# A nanobody against a lipocalin-like protein from Lacihabitans

The starting design was a 114-residue nanobody that sat with all three binding loops, the CDRs, against a lipocalin-like domain-containing protein from Lacihabitans. Every structure and outcome described here came from computation and remains an unverified prediction.

Target sequence: MRLIGSYIFLLFQIASCNSNSDDMVYSKRDTILGKWQLFETCISPGNACVLRKVKDGVIIEFKANGEYLVSNSNKGDGAFECGGKYEVFEIQTNPSQQAIEFRPSCNKALWTHRLVFNENNTININPLCIEECRYTFKPVD

Starting nanobody: QVQLQESGGGLVQAGGSLRLSCAASGSDLSYNPMGWYRQAPGKQREFVAISVYRSTKYAGSVKGRFTISRDNAKNTVYLQMNSLEPEDTAVYYCNVDYRFVDYWGQGTQVTVSA

A model of the two together, with the target as the first chain:
């Protein structure tokens, strides 16, 4: 083995692996209940989606009584302009997938989103987009 | 309970225009995906146009000639069809996706004479 060249090459690859230590470890939740904060989006402009971090993203609190509350929202945030009523339901696919309907109290709009629980204990609440879009939320207290 | 009613079809000469309407009832569908499909005699139903939130998409054969639009106050979607060709002759169907289920209107006949 030519140890000199391999040592330098291996050190570069080992250093690259350590950059993943910045990922947060989140507490597992088996339900949507509680507070979730938007922290990342991936939105397609017509090709591969563009990943962006979100600072001070919208916070959604889902209550057991079917109400949701919103903070850090902006005008024009669709389902999250204000709180209201929500319903989680199953999409009839193989395998089945989850969806969520939002009924904001500030207007008559109905918003349907795909709901995915990720293995890193984040969730996606994705609107219906013609192009790819993902909105990733982390659990918060 | 979701119901769709198309209107605005008819007979028109080539080069002419028609505006189709699709009124939705049973739920407020303002932000649900709504679109238009068509089926010519002896052919499969084909995509024409779709509106999802603030985005639209068209079949290549109609792009630049047809325009989909919405009036959310009336819970209605429109298809403005310009520069009509005999090949546009079909039954036009309105579609809405509500809670991941497709609902269809009964269709409206469009006939484009040479």
């Amino acid at each position: 083995m030519r140890l000199i060249g391999s040592y330098i090459f291996l050190l570069f690859q080992i250093a690259s692996c350590n950059s993943n230590s910045d990922d947060m470890v989140y507490s597992k939740r088996d339900t949507i209940l509680g507070k979730w904060q938007l922290f990342e989006t991936c939105i397609s402009p017509g090709n591969a989606c563009v990943l962006r971090k979100v600072k001070d993203g919208v916070i959604i609190e889902f209550k057991a009584n079917g109400e949701y509350l919103v903070s850090n929202s902006n005008k024009g945030d669709g389902a999250f302009e204000c709180g209201g009523k929500y319903e989680v339901f199953e999409i009839q696919t193989n395998p089945s997938q989850q969806a969520i309907e939002f009924r904001p109290s500030c207007n008559k709009a109905l918003w349907t989103h795909r709901l995915v629980f990720n293995e890193n204990n984040t969730i996606n609440i994705n609107p219906l987009c013609i192009e790819e879009c993902r909105y990733t939320f982390k659990p918060v207290d | 309970q979701v119901q769709l009613q198309e209107s605005g079809g008819g007979l028109v000469q080539a080069g002419g225009s028609l505006r189709l309407s699709c009124a939705a009832s049973g739920s407020d569908l303002s932000y649900n995906p709504m679109g238009w499909y068509r089926q010519a005699p002896g052919k499969q139903r084909e995509f024409v146009a779709i509106s999802v939130y603030r985005s639209t998409k068209y079949a290549g054969s109609v792009k630049g000639r047809f325009t989909i639009s919405r009036d959310n106050a009336k819970n209605t979607v429109y298809l403005q069809m310009n520069s009509l060709e005999p090949e546009d002759t079909a039954v036009y169907y309105c579609n809405v996706d509500y809670r991941f289920v497709d609902y269809w209107g009964q269709g409206t006949q469009v006939t484009v004479s040479a």

Numbering runs sequentially along each chain, rather than by an antibody scheme. The nanobody's CDR1 lay against target Ala109, Trp111 and Leu128, while CDR2 gathered around target Ile130 and also reached Trp111. CDR3 faced the target's strands, meeting an acidic patch, Glu87 and Glu101, and a largely nonpolar pocket beside it. Each variant was made from, and compared with, the best design so far, called the reference.

## The acidic patch and Trp111

The first change, p.Arg99Lys, replaced the CDR3 arginine that formed salt bridges with target Glu87 and Glu101 and rested against Phe89. For this variant, binding to the target probably deteriorated sharply. The model found no reliable placement for the nanobody. Lysine keeps the positive charge, so the result suggested a need for arginine's longer reach or its flat guanidinium group, which can share hydrogen bonds between carboxylates.

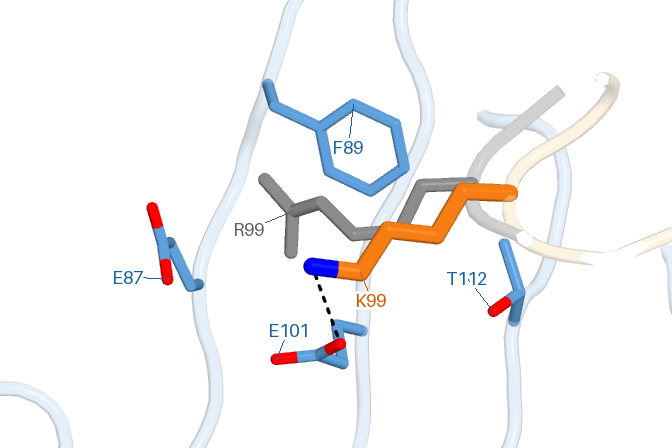
The nanobody change p.Arg99Lys near target Glu87, Phe89 and Glu101, with the old side chain gray, the new one orange and target residues blue. These views use one predicted model apiece and draw its polar contacts as dashes; only those that persist from model to model count as bonds in the text.

In CDR2, p.Tyr53Leu exchanged a tyrosine that lay against target Trp111. The model expected binding to fall steeply, and no dependable complex emerged. Leucine is hydrophobic but shorter and branched, and it may have been a poor substitute for a flat ring against tryptophan.

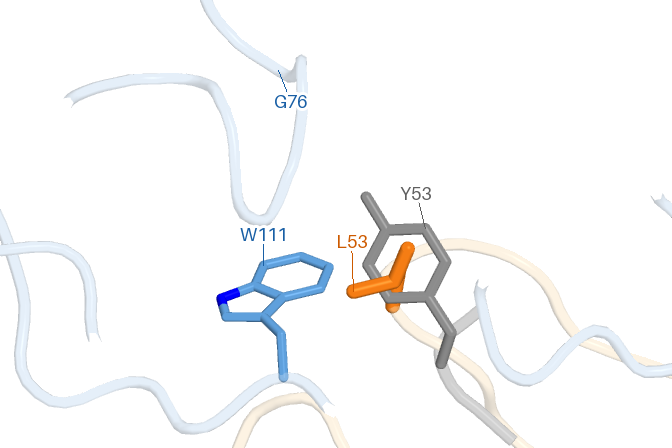
The change p.Tyr53Leu beside target Gly76 and Trp111.

The change p.Tyr31Ala removed a CDR1 ring that touched target Ala109 and Trp111. Relative to the reference, it strengthened the predicted association, and this variant became the reference. Ala31 kept the contact with Trp111 and gave up Ala109. Losing a contact does not itself explain a gain, but a methyl group may have fitted this edge more comfortably than a bulky ring.

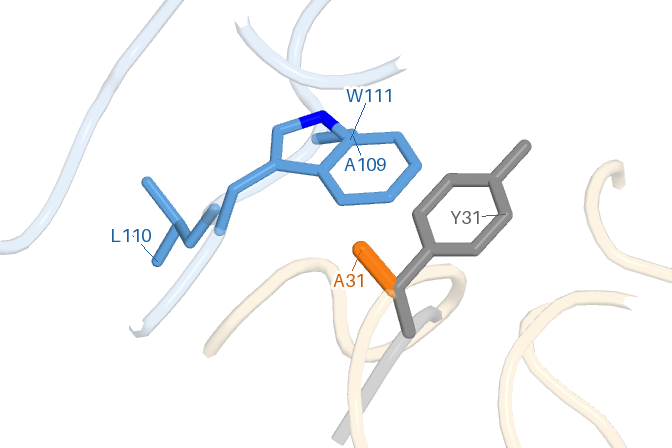
The change p.Tyr31Ala beside target Ala109, Leu110 and Trp111.

## The Ile130 loop and the Trp111 flank

The next variant combined p.Ser30Asn, at a serine that grazed target Ala109, with p.Arg99Tyr, at the arginine bridging Glu87 and Glu101. Predicted binding after these changes deteriorated greatly, and the model could not settle on an arrangement. Tyrosine cannot form salt bridges, which offered a likely cause, although the pair left the effect of Asn30 unresolved.

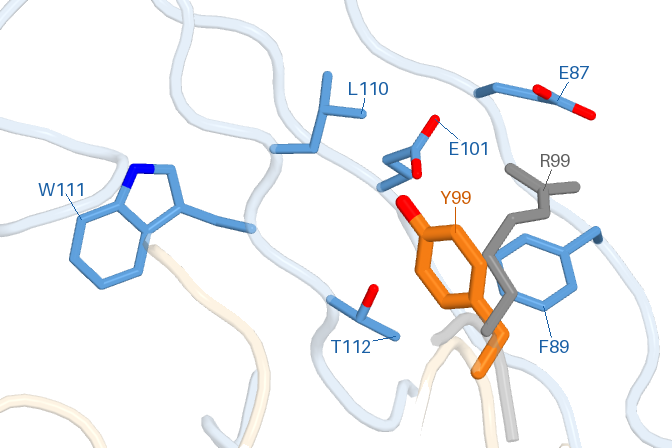
The change p.Arg99Tyr near target Glu87, Phe89 and Glu101, with the variant laid onto the earlier design's pose.

The changes p.Ile50Trp and p.Ser55Arg enlarged CDR2 residues that both contacted target Ile130. This variant's computed affinity was far lower than the reference's, and its placement was uncertain. Either large side chain might have crowded Ile130, but their effects could not be separated.

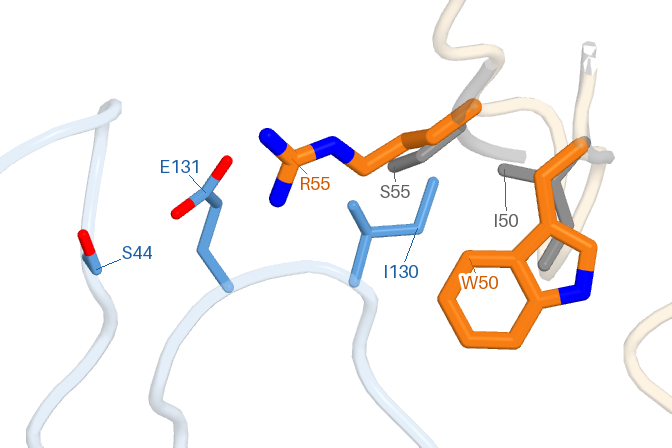
The changes p.Ile50Trp and p.Ser55Arg near target Ser44, Ile130 and Glu131.

Another pair, p.Ala31Phe and p.Ile50Ala, enlarged the nanobody residue against target Trp111 and shrank one against Ile130. For this variant, binding probably deteriorated severely. No trustworthy complex was obtained. Returning a ring to position 31 could have crowded that edge, while alanine at position 50 could have left Ile130 poorly covered.

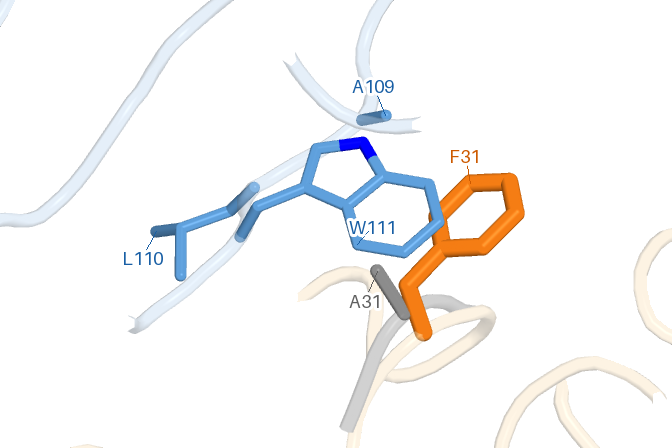
The change p.Ala31Phe beside target Ala109, Leu110 and Trp111.

The change p.Tyr53Phe removed only the hydroxyl from the nanobody ring lying on target Trp111. The model expected binding to fall. Phe53 still met Trp111, and the loss was milder than with leucine, consistent with a preference for an aromatic ring. The hydroxyl apparently contributed too, although the contacts did not show how.

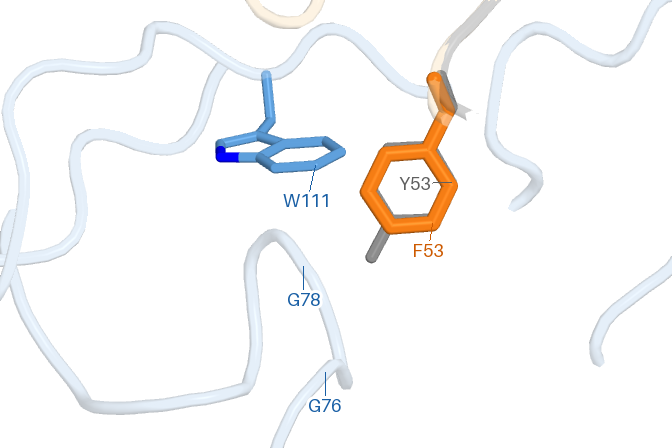
The change p.Tyr53Phe near target Gly76, Gly78 and Trp111.

Next, p.Val52Thr put a polar group into a side chain touching target Ile130, while p.Arg99Lys again replaced the partner of Glu87 and Glu101. Relative to the reference, the pair greatly weakened the predicted association and left the binding position unclear. Lys99 alone had already produced such a loss, so little could be learned about Thr52.

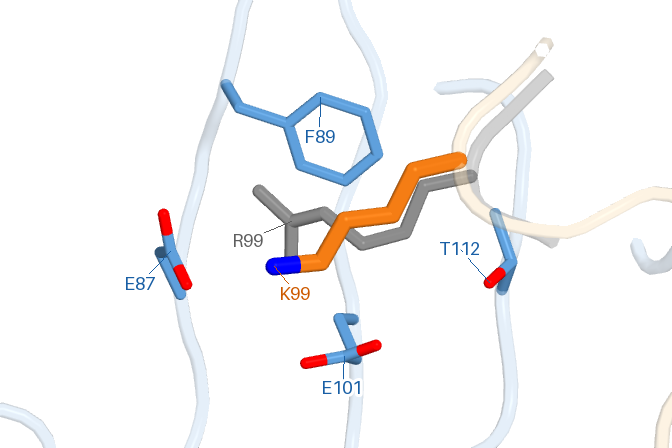
The change p.Arg99Lys near target Glu87, Phe89 and Glu101, with the variant superimposed on the earlier design's pose.

## The CDR3 site and the CDR1 edge

The change p.Thr56Phe, at a residue that only brushed target Ile130, came with p.Phe100Thr. The nanobody's Phe100 had occupied the pocket formed by target Phe89, Ile91, Ala99, Thr112, Arg114 and Leu128. Modelled binding after these changes deteriorated markedly, with no convincing placement. A small, polar threonine probably filled that pocket poorly, though Phe56 may have contributed.

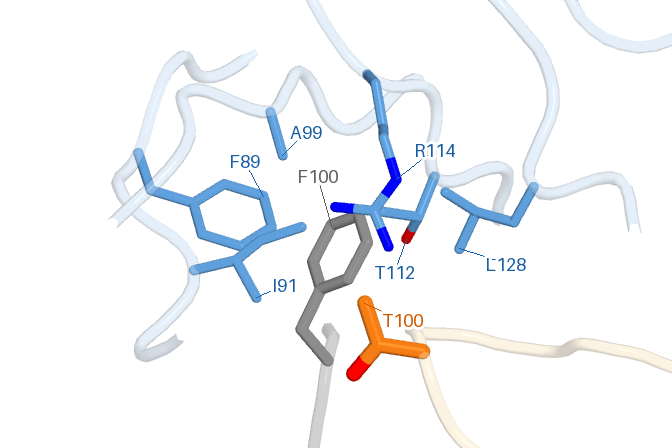
The change p.Phe100Thr among target Phe89, Ile91, Ala99, Thr112, Arg114 and Leu128.

A further variant joined p.Asp28Arg, reversing the charge of a residue against target Lys108, to p.Arg99Lys at the acidic patch. Its predicted affinity was far below the reference's, and the complex was again poorly defined. Arginine might have been repelled by Lys108, but Lys99 was enough to account for the result.

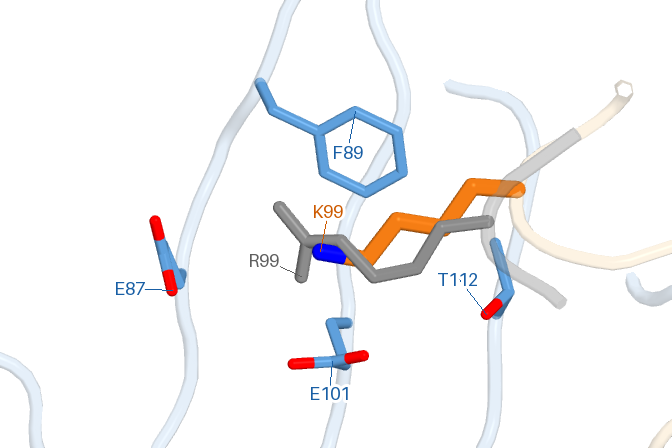
The change p.Arg99Lys near target Glu87, Phe89, Glu101 and Thr112.

The single change p.Phe100Leu replaced the ring in the target's pocket between Phe89 and Leu128 with a branched aliphatic group. For this variant, binding probably improved greatly, and it became the reference, carrying Ala31 with it. Leu100 retained target Ile91, Ala99, Thr112, Arg114 and Leu128 but no longer reached Phe89. A somewhat smaller, more adaptable hydrophobic side chain may have settled into the pocket with less strain. Once again, touching more residues had not meant a better prediction.

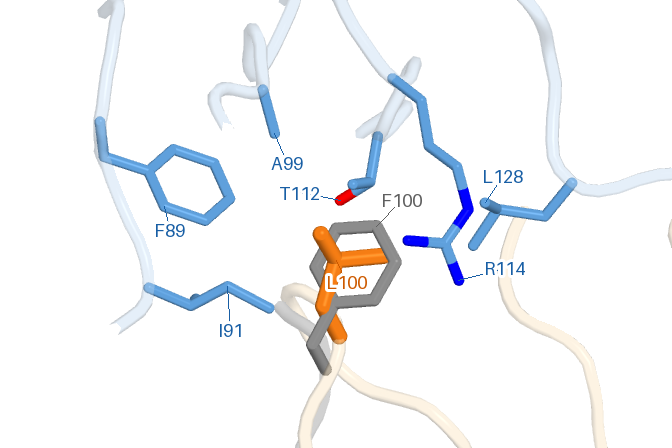
The change p.Phe100Leu among target Phe89, Ile91, Ala99, Thr112, Arg114 and Leu128.

In CDR1, p.Asp28Asn neutralized a residue that now only skimmed target Lys108, Ala109 and Leu110, and p.Leu29Phe enlarged one with no consistent target contact. The model expected binding to rise, and both changes were carried into the new reference. Asn28 made the same glancing contacts, and Phe29 had no steady partner on the target. The contacts did not explain the gain. An effect on the loop's shape was possible, but neither change could be credited alone.

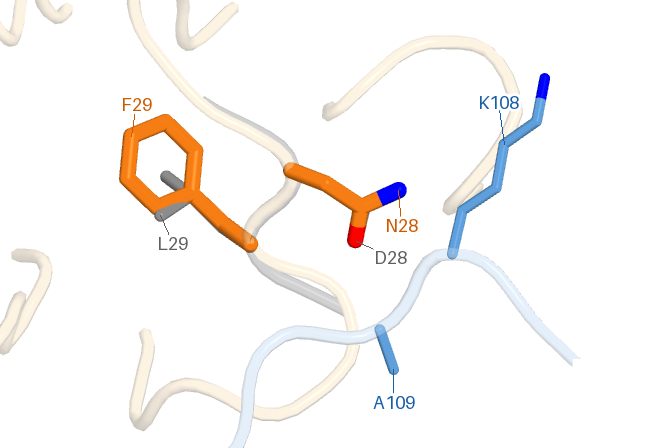
The changes p.Asp28Asn and p.Leu29Phe near target Lys108 and Ala109.

The change p.Arg99Tyr was then made alone, at the arginine still paired with target Glu87 and Glu101 and resting on Phe89. Relative to the reference, it drastically weakened the predicted association, and no reliable complex formed in the model. Taken with the lysine result, this suggested that the site needed both arginine's charge and its shape.

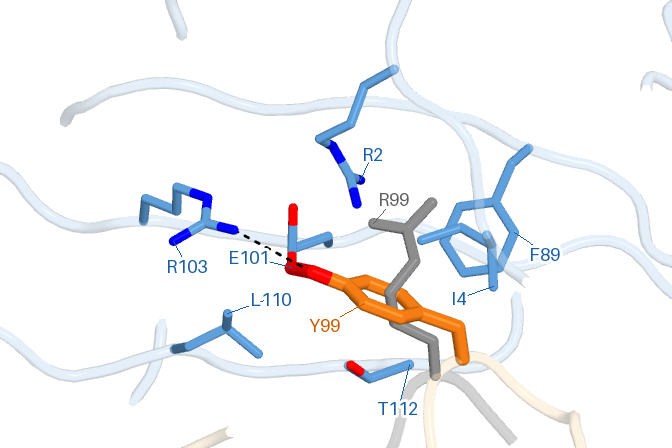
The change p.Arg99Tyr near target Phe89, Glu101, Arg103 and Thr112.

With p.Leu100Asn, an amide replaced the leucine that in this reference contacted target Ile91, Thr112, Arg114 and Leu128. Predicted binding deteriorated steeply, and the nanobody's position became uncertain. Asparagine is close to leucine in size, so polarity was the likelier problem. Burying an amide costs its hydrogen bonds to water, which this pocket probably could not replace.

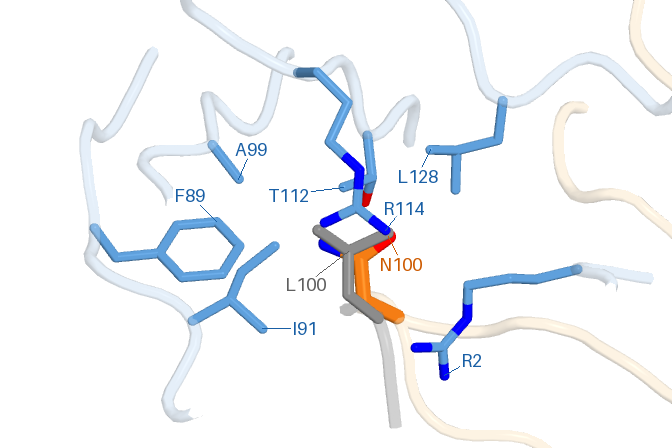
The change p.Leu100Asn among target Ile91, Thr112, Arg114 and Leu128.

## Around Trp111 and Leu128

The change p.Ala31Tyr restored the original tyrosine where alanine had been touching target Trp111. The variant's computed affinity was lower than the reference's. Tyr31 regained Ala109 alongside Trp111, yet the preference for alanine held in this altered background, supporting the inference that a small side chain suited the position.

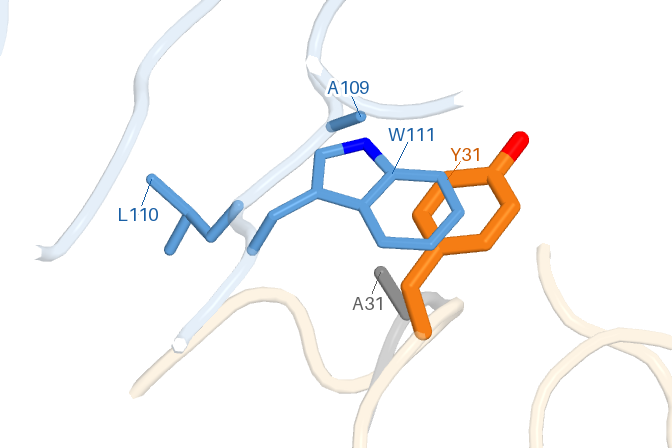
The change p.Ala31Tyr beside target Ala109, Leu110 and Trp111.

The pair p.Tyr53Trp and p.Leu100Phe enlarged both the ring against target Trp111 and the side chain in the Ile91 and Leu128 pocket. For this variant, binding probably deteriorated. Trp53 stayed against Trp111, and Phe100 added target Phe89 and Ala99 to leucine's contacts, along with a backbone hydrogen bond to target Arg2. The nanobody's Asn28 also settled against Lys108. Since phenylalanine had already fared worse than leucine, it could explain the loss, leaving the effect of Trp53 unknown.

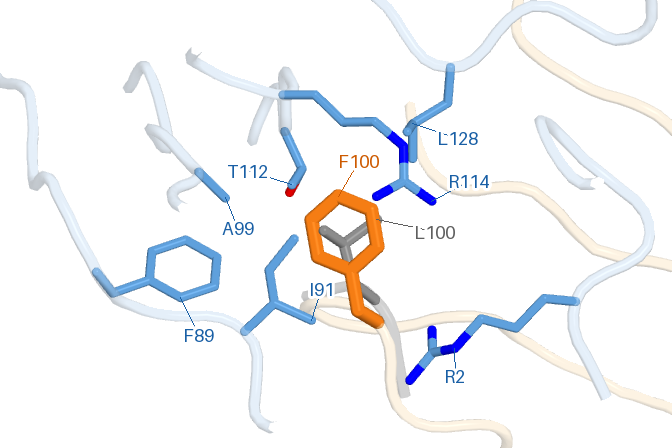
The change p.Leu100Phe near target Arg2, Phe89, Ile91, Ala99 and Leu128.

The change p.Pro33Leu replaced a CDR1 proline seated against target Leu128. The model expected binding to fall sharply. The nanobody shifted, and Leu33 made only slight contact with Leu128. Nanobody Val52 and Asp97 met Leu128 instead, while Val101 reached target Thr93. Proline's compact ring and restricted backbone may have held the loop in a shape that leucine could not maintain.

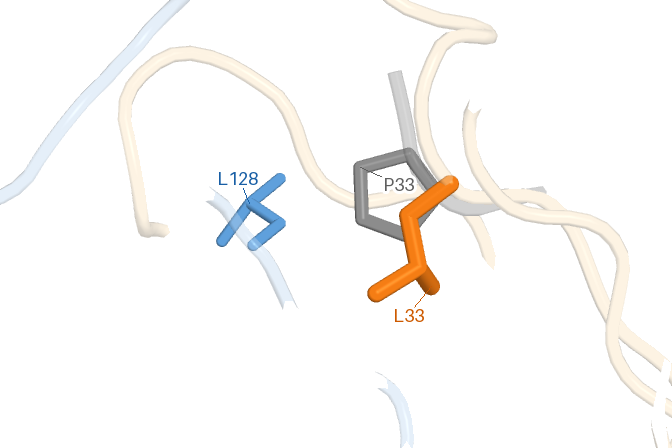
The change p.Pro33Leu beside target Leu128.

The changes p.Asn28Thr and p.Val52Ile altered a residue skimming target Lys108, Ala109 and Leu110 and another resting on Ile130. Relative to the reference, they weakened the predicted association. Thr28 grazed only Leu110, Ile52 remained on Ile130, and nanobody Val101 gained a contact with target Gln92. These modest differences did not reveal which change was responsible.

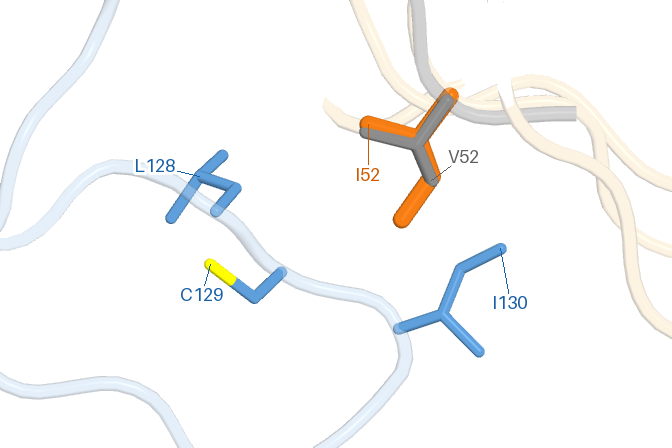
The change p.Val52Ile near target Leu128, Cys129 and Ile130.

## The whole interface

The best design overall carried p.Asp28Asn, p.Leu29Phe, p.Tyr31Ala and p.Phe100Leu. It was predicted to bind far better than the starting nanobody, and its interface was modelled with confidence.

Final nanobody: QVQLQESGGGLVQAGGSLRLSCAASGSNFSANPMGWYRQAPGKQREFVAISVYRSTKYAGSVKGRFTISRDNAKNTVYLQMNSLEPEDTAVYYCNVDYRLVDYWGQGTQVTVSA

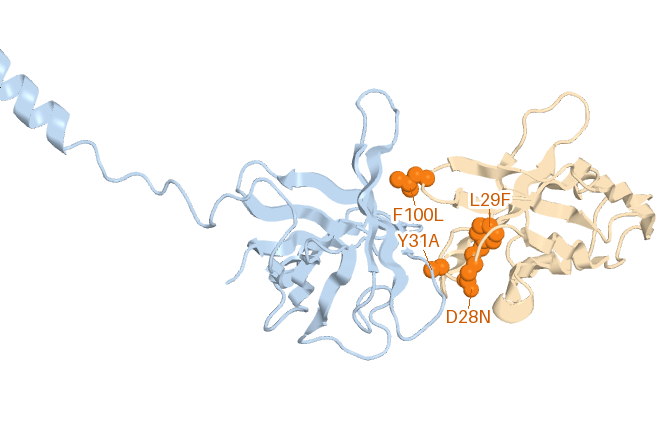
The whole final complex, with the target pale blue, the nanobody pale orange and side chains that differ from the start shown as orange spheres.

In CDR3, the predictions favored arginine at nanobody position 99, bridging target Glu87 and Glu101 beside Phe89, and leucine at position 100, among target Ile91, Thr112, Arg114 and Leu128. Around target Trp111, they favored tyrosine at position 53 and a small alanine at position 31, with Pro33 kept against target Leu128. Asn28 and Phe29 were favored as a pair, for reasons that remained unclear.

Nanobody Ile50, Val52 and Lys57 covered target Ile130, and Lys57 formed a salt bridge with Glu131 in the final model. Modest aliphatic side chains at positions 50 and 52 seemed the safest choice, although neither position was changed alone.

The predictions argued against lysine or tyrosine at position 99, a polar residue or a return to phenylalanine at 100, loss of the ring or hydroxyl at 53, a bulky ring at 31, and leucine at 33. Throughout, they favored side chains that matched the local shape and chemistry over those that merely touched more of the target.